Designing a minibinder against N-acetylglutamate synthase

The surface this binder covers is mostly a sheet of strands with adjoining loops, where exposed hydrophobic and aromatic side chains lie among polar ones. It belongs to N-acetylglutamate synthase from Ruminiclostridium herbifermentans, and the binder is a helical protein of 82 residues.

Target sequence: MEKELQQTAFKYDGKKFAIKNNTDNGEVSVDTIFVYHQNESIIWAEYSGGDIIKGNLLGNVNTDFTLDFFYHHINIDGKIRIIGKCHSVPVITSDNKLELHEDCQWLNGDKTRGKSILYKIL

Starting binder: NEFKELLNKSAVILIAAYPSDGFSSEVLSFLSKHIKSKEELIKLLEKAIERAKNMDSDDFDVDIDELIEIVEEVIEEVKKLQ

Computed backbone of the complex, before any changes:
């Protein structure tokens, strides 16, 4: 059924994403890879590559299939950015590819905001 | 919902603070499943502050004063939950 296929497309467990476009995230780049995991409504991921040595995120899949999560990472200068928050909206493109459209903000420090689009690799 | 959000926030903060202690996505999942009350979460966060106050800042990649400030902020948010 079409609903089951669409629900399967929004199950994130085992999926990998990369950056398609990033307007204000100075540390994540096209070389950064996100590996997603999910158990029921709980979602988490590890990310690395480019200027990111290691990042982690944890949050939930909402009933409308959007994601809300917190994240941190350590960059190549060795500095840990302690906590950010992100809202992520899954989008199926006209050529039937999965993207995540994200609006993120660091909650400490200078509290910079950024937007990014991730695309599913696998 | 509001408690779960603060629990997730707390877990990510603690992983950032103690990366050498072997915290991982499995540990994050465990914390999410096993901490059920405001009192449990506050006690965990208070222990994290005490540990941070006794650490040698040269051994960590994180700013200890900033970490304590952020954890204290989360404790206050948890106390305000209904």
């Amino acid at each position: 059924m079409e609903k089951e296929l669409q629900q399967t497309a929004f199950k994130y467990d085992g999926k990998k994403f990369a950056i398609k476009n990033n307007t204000d995230n100075g540390e994540v780049s096209v070389d950064t890879i996100f590996v997603y995991h999910q158990n029921e409504s709980i979602i988490w991921a590890e990310y690395s590559g480019g200027d990111i040595i290691k990042g982690n995120l944890l949050g939930n899949v909402n009933t409308d299939f959007t994601l809300d999560f917190f994240y941190h990472h350590i960059n190549i200068d060795g500095k840990i950015r302690i906590i950010g928050k992100c809202h992520s909206v899954p989008v199926i493109t006209s050529d039937n590819k999965l993207e995540l459209h994200e609006d993120c903000q660091w909650l400490n420090g200078d509290k910079t905001r950024g937007k990014s689009i991730l695309y599913k690799i696998l | 919902n509001e408690f779960k959000e603060l629990l997730n926030k707390s877990a990510v903060i603690l992983i950032a603070a103690y990366p050498s202690d072997g915290f991982s996505s499995e540990v994050l999942s465990f914390l999410s499943k096993h901490i059920k009350s405001k009192e449990e979460l506050i006690k965990l966060l208070e222990k994290a502050i005490e540990r941070a106050k006794n650490m040698d800042s040269d051994d960590f990649d994180v700013d200890i004063d900033e970490l304590i400030e952020i954890v204290e902020e989360v404790i206050e948010e948890v106390k305000k939950l209904q």

All structures and binding changes here are a computational model's predictions, and none is an experimental observation. Each round mutates the current lead, meaning the best design so far, and is compared with it. Target residues are always called out as such, and all others belong to the binder.

Round 1 tries K9I in helix 1, where the lysine rests against target F70 and I83. Predicted affinity falls sharply, and the model finds no reliable way to dock the variant. A hydrophobic neighborhood might seem to invite isoleucine, but lysine may fit better by laying its flexible stem on the surface and leaving its charge in water.

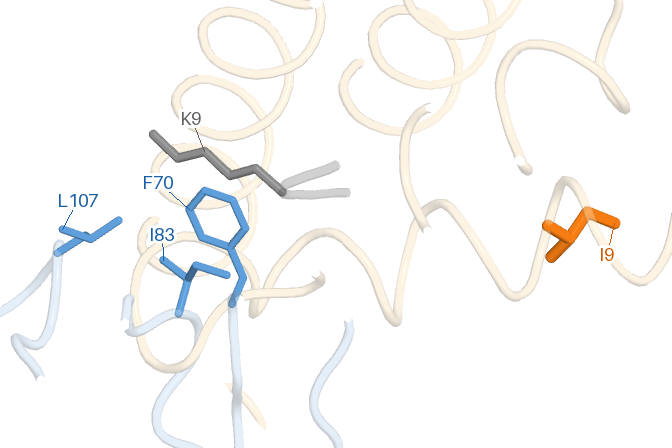
K9I beside target F70, I83 and L107, with the old side chain gray, the new one orange and target residues blue, as in all close-ups. Only one of the repeated predictions is pictured each time, with dashes for its possible hydrogen bonds; the description keeps to bonds found in a majority of the models.

Round 2 pairs K4L with E66R. K4 in helix 1 touches target N60, while E66 in helix 4 lies against target I82 and N108 and hydrogen bonds to the latter. The result is a large predicted loss, with no trustworthy pose. Removing a polar side chain at one site or reversing the charge at the other could be responsible.

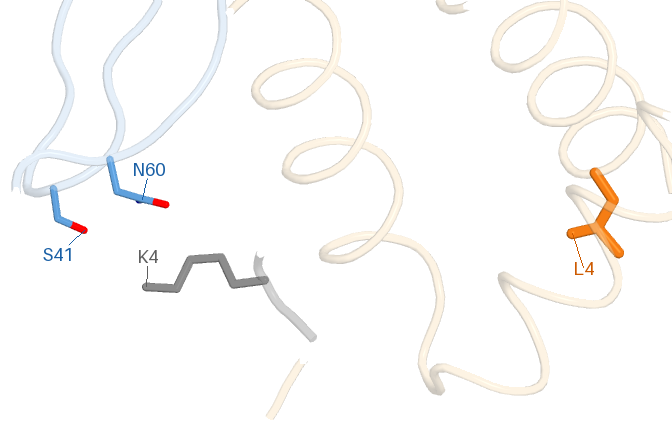
K4L near target S41 and N60.

Round 3 combines I13L, at a helix 1 contact with target I83, and L28A, at a helix 2 contact with target L58. The pair scores far below the current lead, and its placement is uncertain. Alanine would give up much of leucine's hydrophobic reach, though this round cannot separate the two mutations.

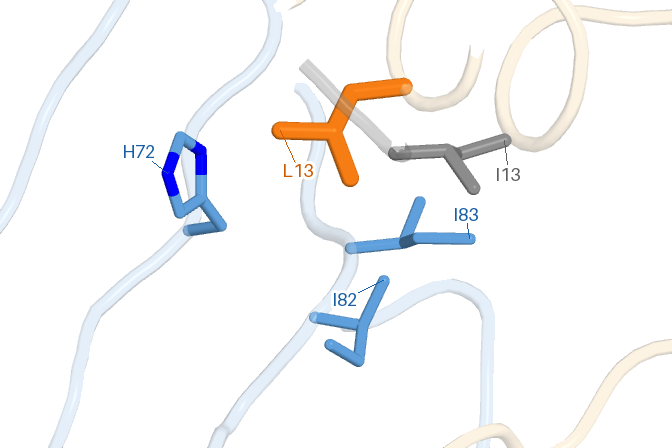
I13L near target H72, I82 and I83.

Round 4 brings back K9I, this time with E5K. Both original residues touch target F70; K9 also reaches target I83, and E5 forms a salt bridge with target K85. Predicted affinity falls. K5 and I9 still meet target F70, but the salt bridge and position 9's contact with target I83 are gone. Those losses are plausible causes, though they don't explain why the pair fares less badly than K9I alone.

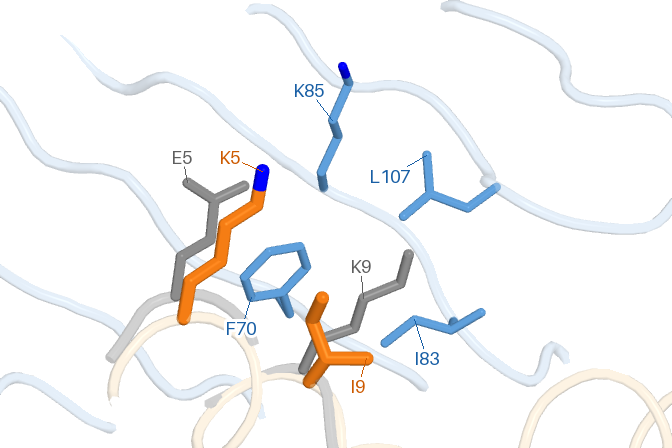
K9I and E5K with target F70, I83, K85 and L107.

In round 5, K9G replaces the lysine on target F70 and I83, and E66L replaces the glutamate bonded to target N108. Together they are predicted to impair binding severely, leaving no dependable pose. Glycine has no side chain to pack and tends to loosen helices, while leucine's side chain cannot hydrogen bond, so either could hurt.

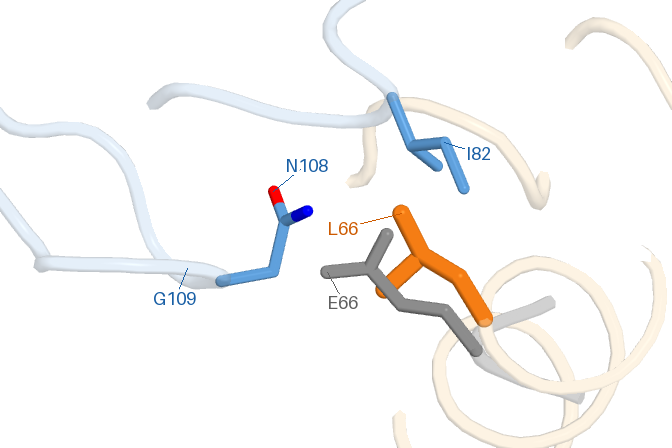
E66L beside target I82, N108 and G109.

Round 6 makes gentler substitutions at the same two contacts, K9L and E66Q. This variant scores far below the current lead and cannot be placed with confidence. Leucine retains hydrophobic bulk and glutamine retains glutamate's shape, so the loss of one or both charges may matter.

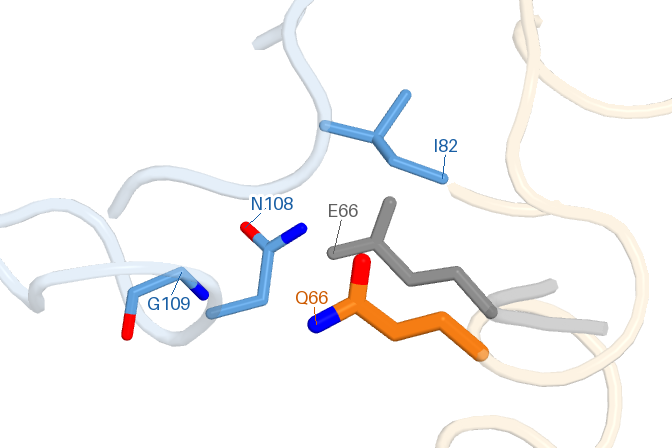
E66Q beside target I82, N108 and G109.

Round 7 tests N8D. This helix 1 asparagine sits against target L58 and F70 and hydrogen bonds to target N60. There is a large predicted loss and no convincing complex. Aspartate is nearly the same shape, but it lacks the amide's hydrogen bond donor and would probably be costly to bury beside hydrophobic groups.

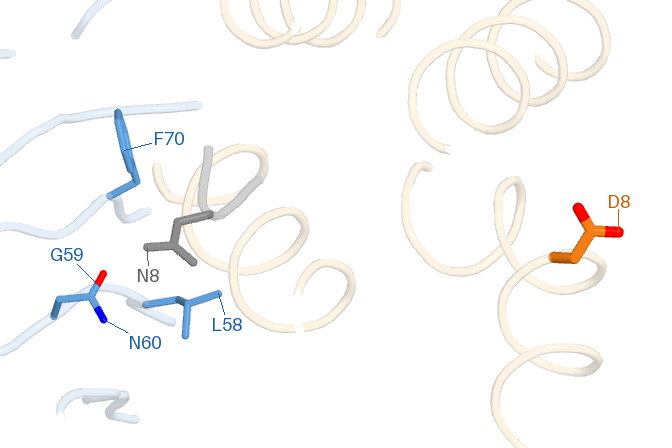
N8D among target L58, G59, N60 and F70.

Round 8 makes V12Y. The helix 1 valine nestles among target F70, Y71, H72 and I83, with a backbone hydrogen bond to target H72. Predicted affinity falls steeply, and no pose is reliable. The likely problem is that a tyrosine ring is too large for such an enclosed spot.

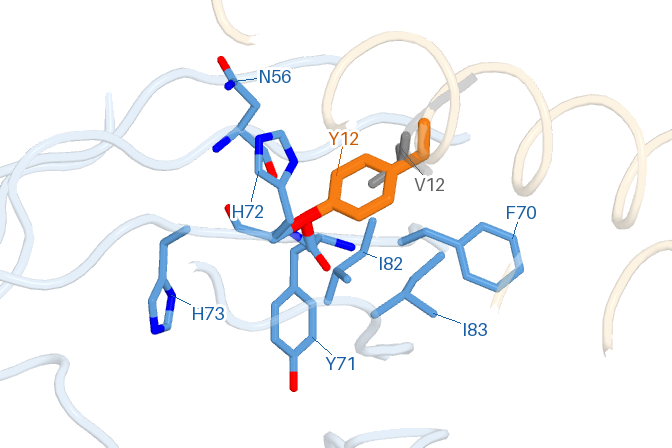
V12Y with target N56, F70, Y71, H72 and I83.

Round 9 tries K9N at the contact with target F70 and I83. It is predicted to impair binding heavily, again without a credible docking arrangement. Since short, polar asparagine and hydrophobic isoleucine each do poorly here, lysine's combination of length and charge may be what counts.

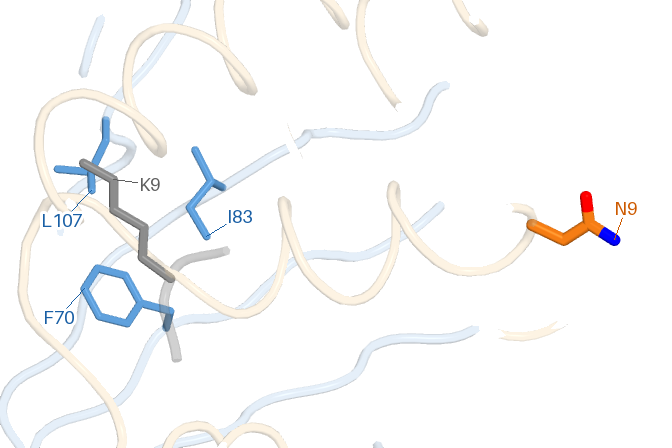
K9N near target F70, I83 and L107.

Round 10 pairs V12I, in the hollow by target F70, Y71, H72 and I83, with D59L, at a loop position that has no consistent target contact. The result is a predicted gain, and this becomes the current lead. I12 keeps those neighbors and adds target N56, L57 and L58, while L59 only grazes target G78. The backbone bond to target H72 drops out, as does a hydrogen bond from S25 to target E46. One extra carbon probably fills the hollow better without tyrosine's bulk, although D59L may contribute too.

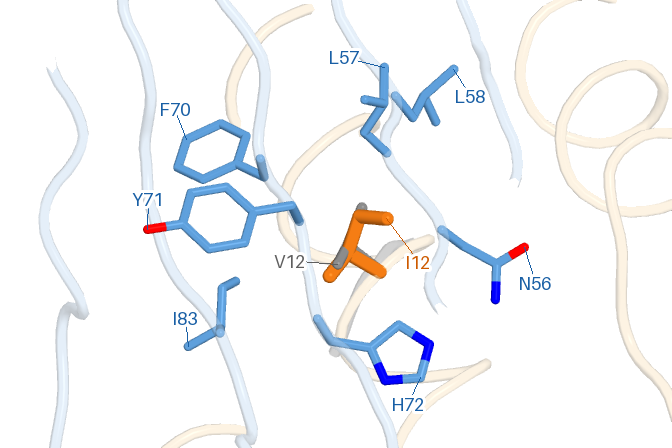
V12I among target N56, L57, L58, F70, Y71, H72 and I83.

Round 11 combines A16G and I70F. A16 in helix 1 rests on target H72, and I70 in helix 4 on target I82 and N108. The variant scores far below the current lead. G16 merely brushes target H72 and I80, and F70 of the binder shifts to target I83 and L107. Both hydrogen bonds lost in round 10 return, which suggests they cannot make up for disturbed packing or a less stable helix.

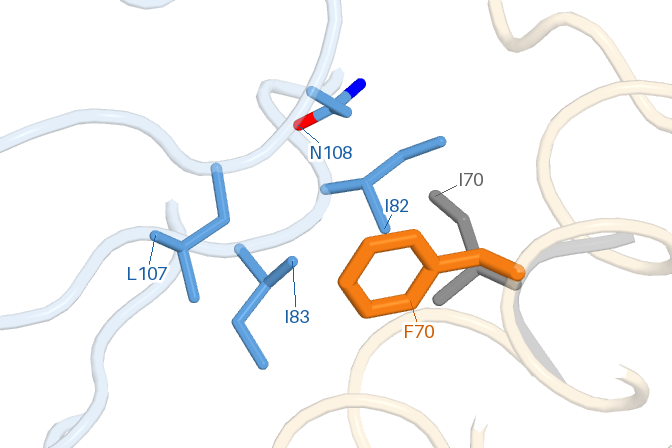
I70F near target I82, I83, L107 and N108.

Round 12 makes P19Q in a loop, where the proline touches target I80. Predicted affinity falls a long way. Q19 makes no lasting contact, although D21 gains a backbone hydrogen bond to target K54. Proline probably supplies both a compact hydrophobic surface and a restraint on the loop.

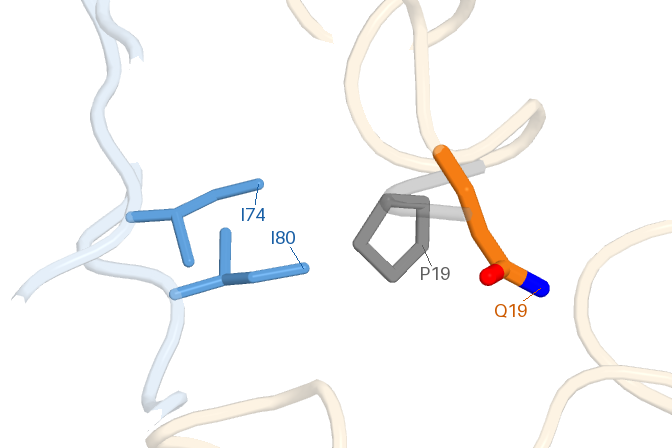
P19Q near target I74 and I80.

Round 13 tries A16F with E66R. A16 lies on target H72, and in the current lead E66 hydrogen bonds to target N108 and the backbone of target G109. A large predicted loss follows, with the binder's position unresolved. The ring may crowd a tight space, or arginine may be unable to replace glutamate as a hydrogen bond acceptor.

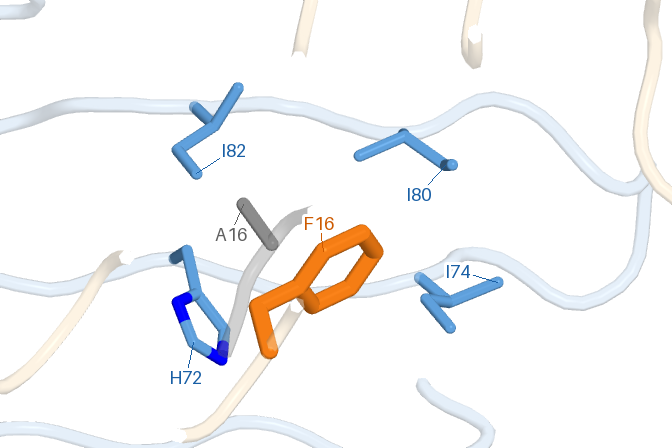
A16F with target H72, I74, I80 and I82.

Round 14 tests L28N in helix 2, where the leucine now leans on target W44. The mutation is predicted to impair binding. N28 touches target L58 instead, and a small polar amide is presumably a poorer partner for this hydrophobic patch.

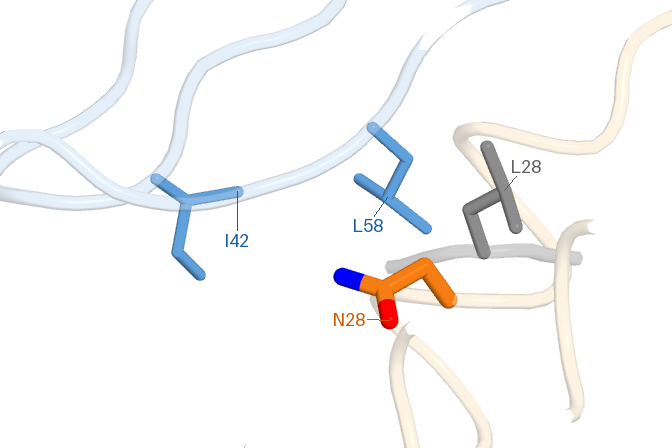
L28N near target I42 and L58.

Round 15 tries I13L by itself, at the contact with target I83. Predicted affinity rises, and the mutation joins the current lead. L13 keeps the same partner, while in helix 2, S25 gains hydrogen bonds to target W44 and E46, and S32 meets target L58. Leucine may let the whole binder settle better. That makes L28A the stronger suspect in round 3, though the background has also changed since then.

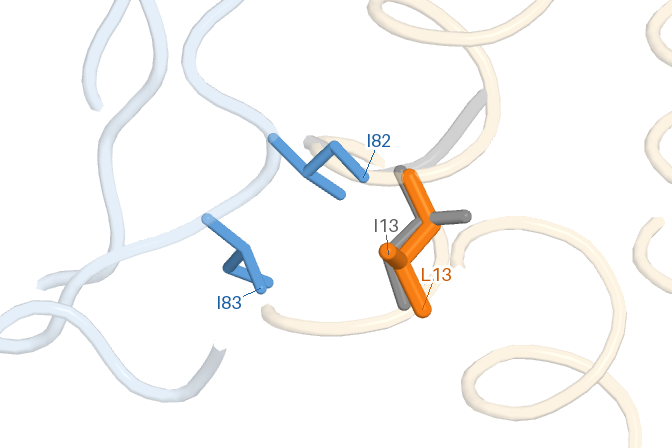
I13L beside target I82 and I83.

Round 16 repeats P19Q, with the proline now touching both target I74 and I80. It scores below the current lead. Q19 stays on target I74 and hydrogen bonds to target H72, and K33 reaches target I42. However, position 19 and M55 both lose target I80, and S25 loses its bond to target W44. The new polar contact apparently does not repay those losses.

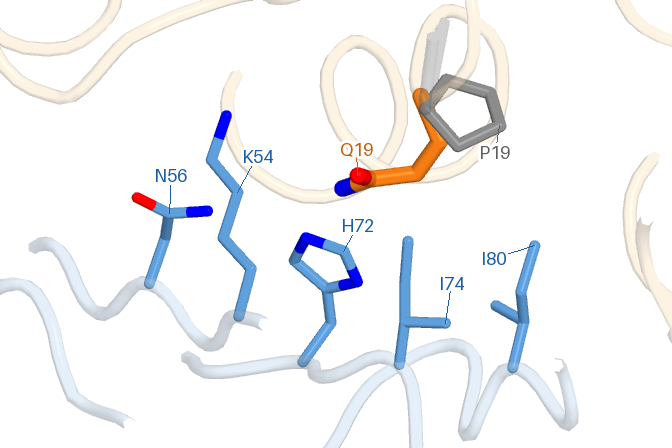
P19Q with target K54, N56, H72, I74 and I80.

Round 17 combines K4R, at the contact with target N60, and F23Y, at a loop position without a regular target partner. The pair is predicted to improve binding and is carried forward. R4 still touches target N60 and Y23 still has no steady partner, so the contacts do not explain the gain or show which mutation supplies it.

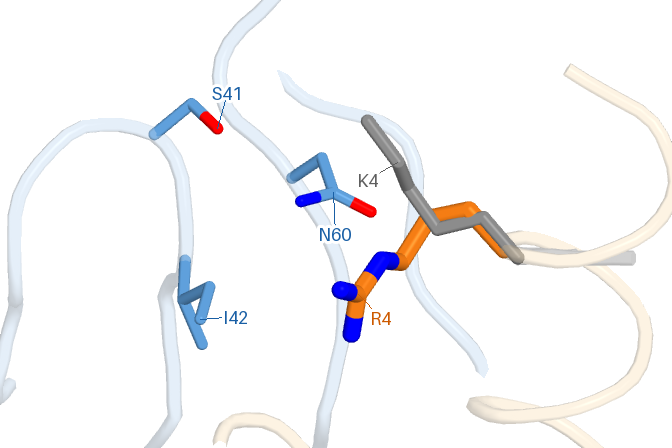
K4R near target S41, I42 and N60.

Round 18 pairs P19D with S24Y. P19 lies on target I74 and I80, and S24 in helix 2 hydrogen bonds to target K54 and N56. Predicted affinity falls sharply. D19 loses touch with the target, and Y24 leans on the serine's partners without bonding to them. Contacts from K33 to target N39, M55 to target I80 and I70 to target I82 also disappear. A charge beside hydrophobic residues and a ring in a small polar site could both unseat the binder.

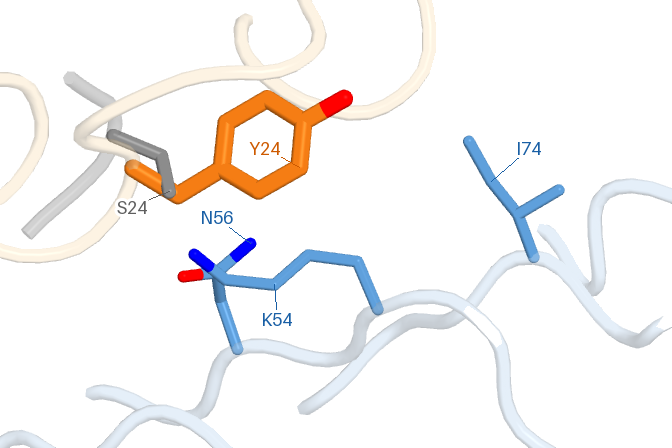
S24Y with target K54, N56 and I74.

Round 19 makes L28Y and E66Y. L28 now sits on target N56 and L58, and E66 bonds to target N108 and G109. The outcome is a large predicted loss. Y28 retains only target L58, while Y66 rests on target I82 and N108 and bonds to the backbone of target L107 instead. I15 gains target N56, but I12 and A16 lose target H72, and P19 loses target I74. The added bulk seems to disturb the center of the interface.

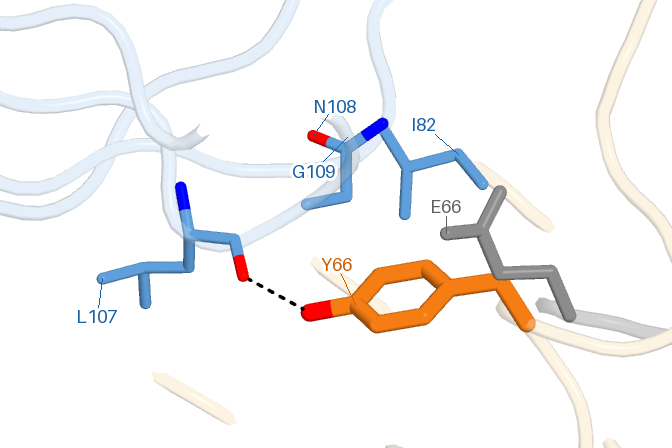
E66Y with target I82, L107, N108 and G109.

The best design overall is the round 17 lead, carrying K4R, V12I, I13L, F23Y and D59L. Its predicted binding is far better than the starting design's, and its interface is modelled with confidence.

Final binder: NEFRELLNKSAILLIAAYPSDGYSSEVLSFLSKHIKSKEELIKLLEKAIERAKNMDSDLFDVDIDELIEIVEEVIEEVKKLQ

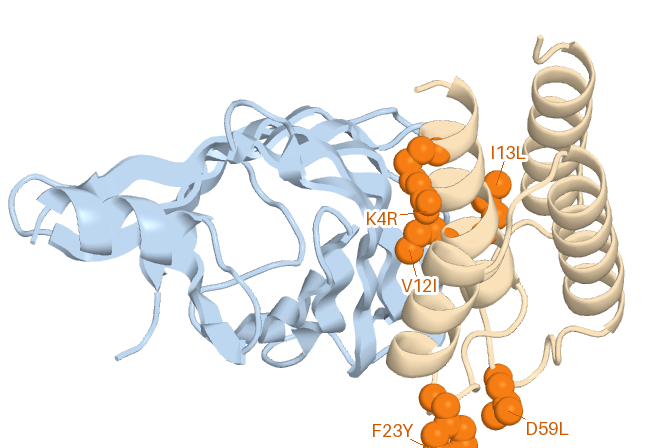
The final complex, with the target pale blue, the binder pale orange and side chains that differ from the start shown as orange spheres.

For this target, the predictions favor closely fitted, medium-sized hydrophobic side chains: isoleucine at 12 between target L58, F70 and H72, leucine at 13 on target I83, and leucine at 28 by target L58. Proline at 19 suits target I74 and I80. Small alanine at 16 and isoleucine at 70 also look worth keeping, though they were only changed in pairs.

Around that core, the predictions favor neutral N8 bonded to target N60 and long, charged K9 across target F70 and I83. With less direct evidence, they support a basic residue at 4, E5 opposite target K85, small serines at 24 and 25 for hydrogen bonding, and E66 at the target's N108 and G109 loop. They disfavor aromatic rings in the snug sites, a negative charge at 8, polar replacements at 19 or 28, and trading an established polar contact for extra hydrophobic bulk.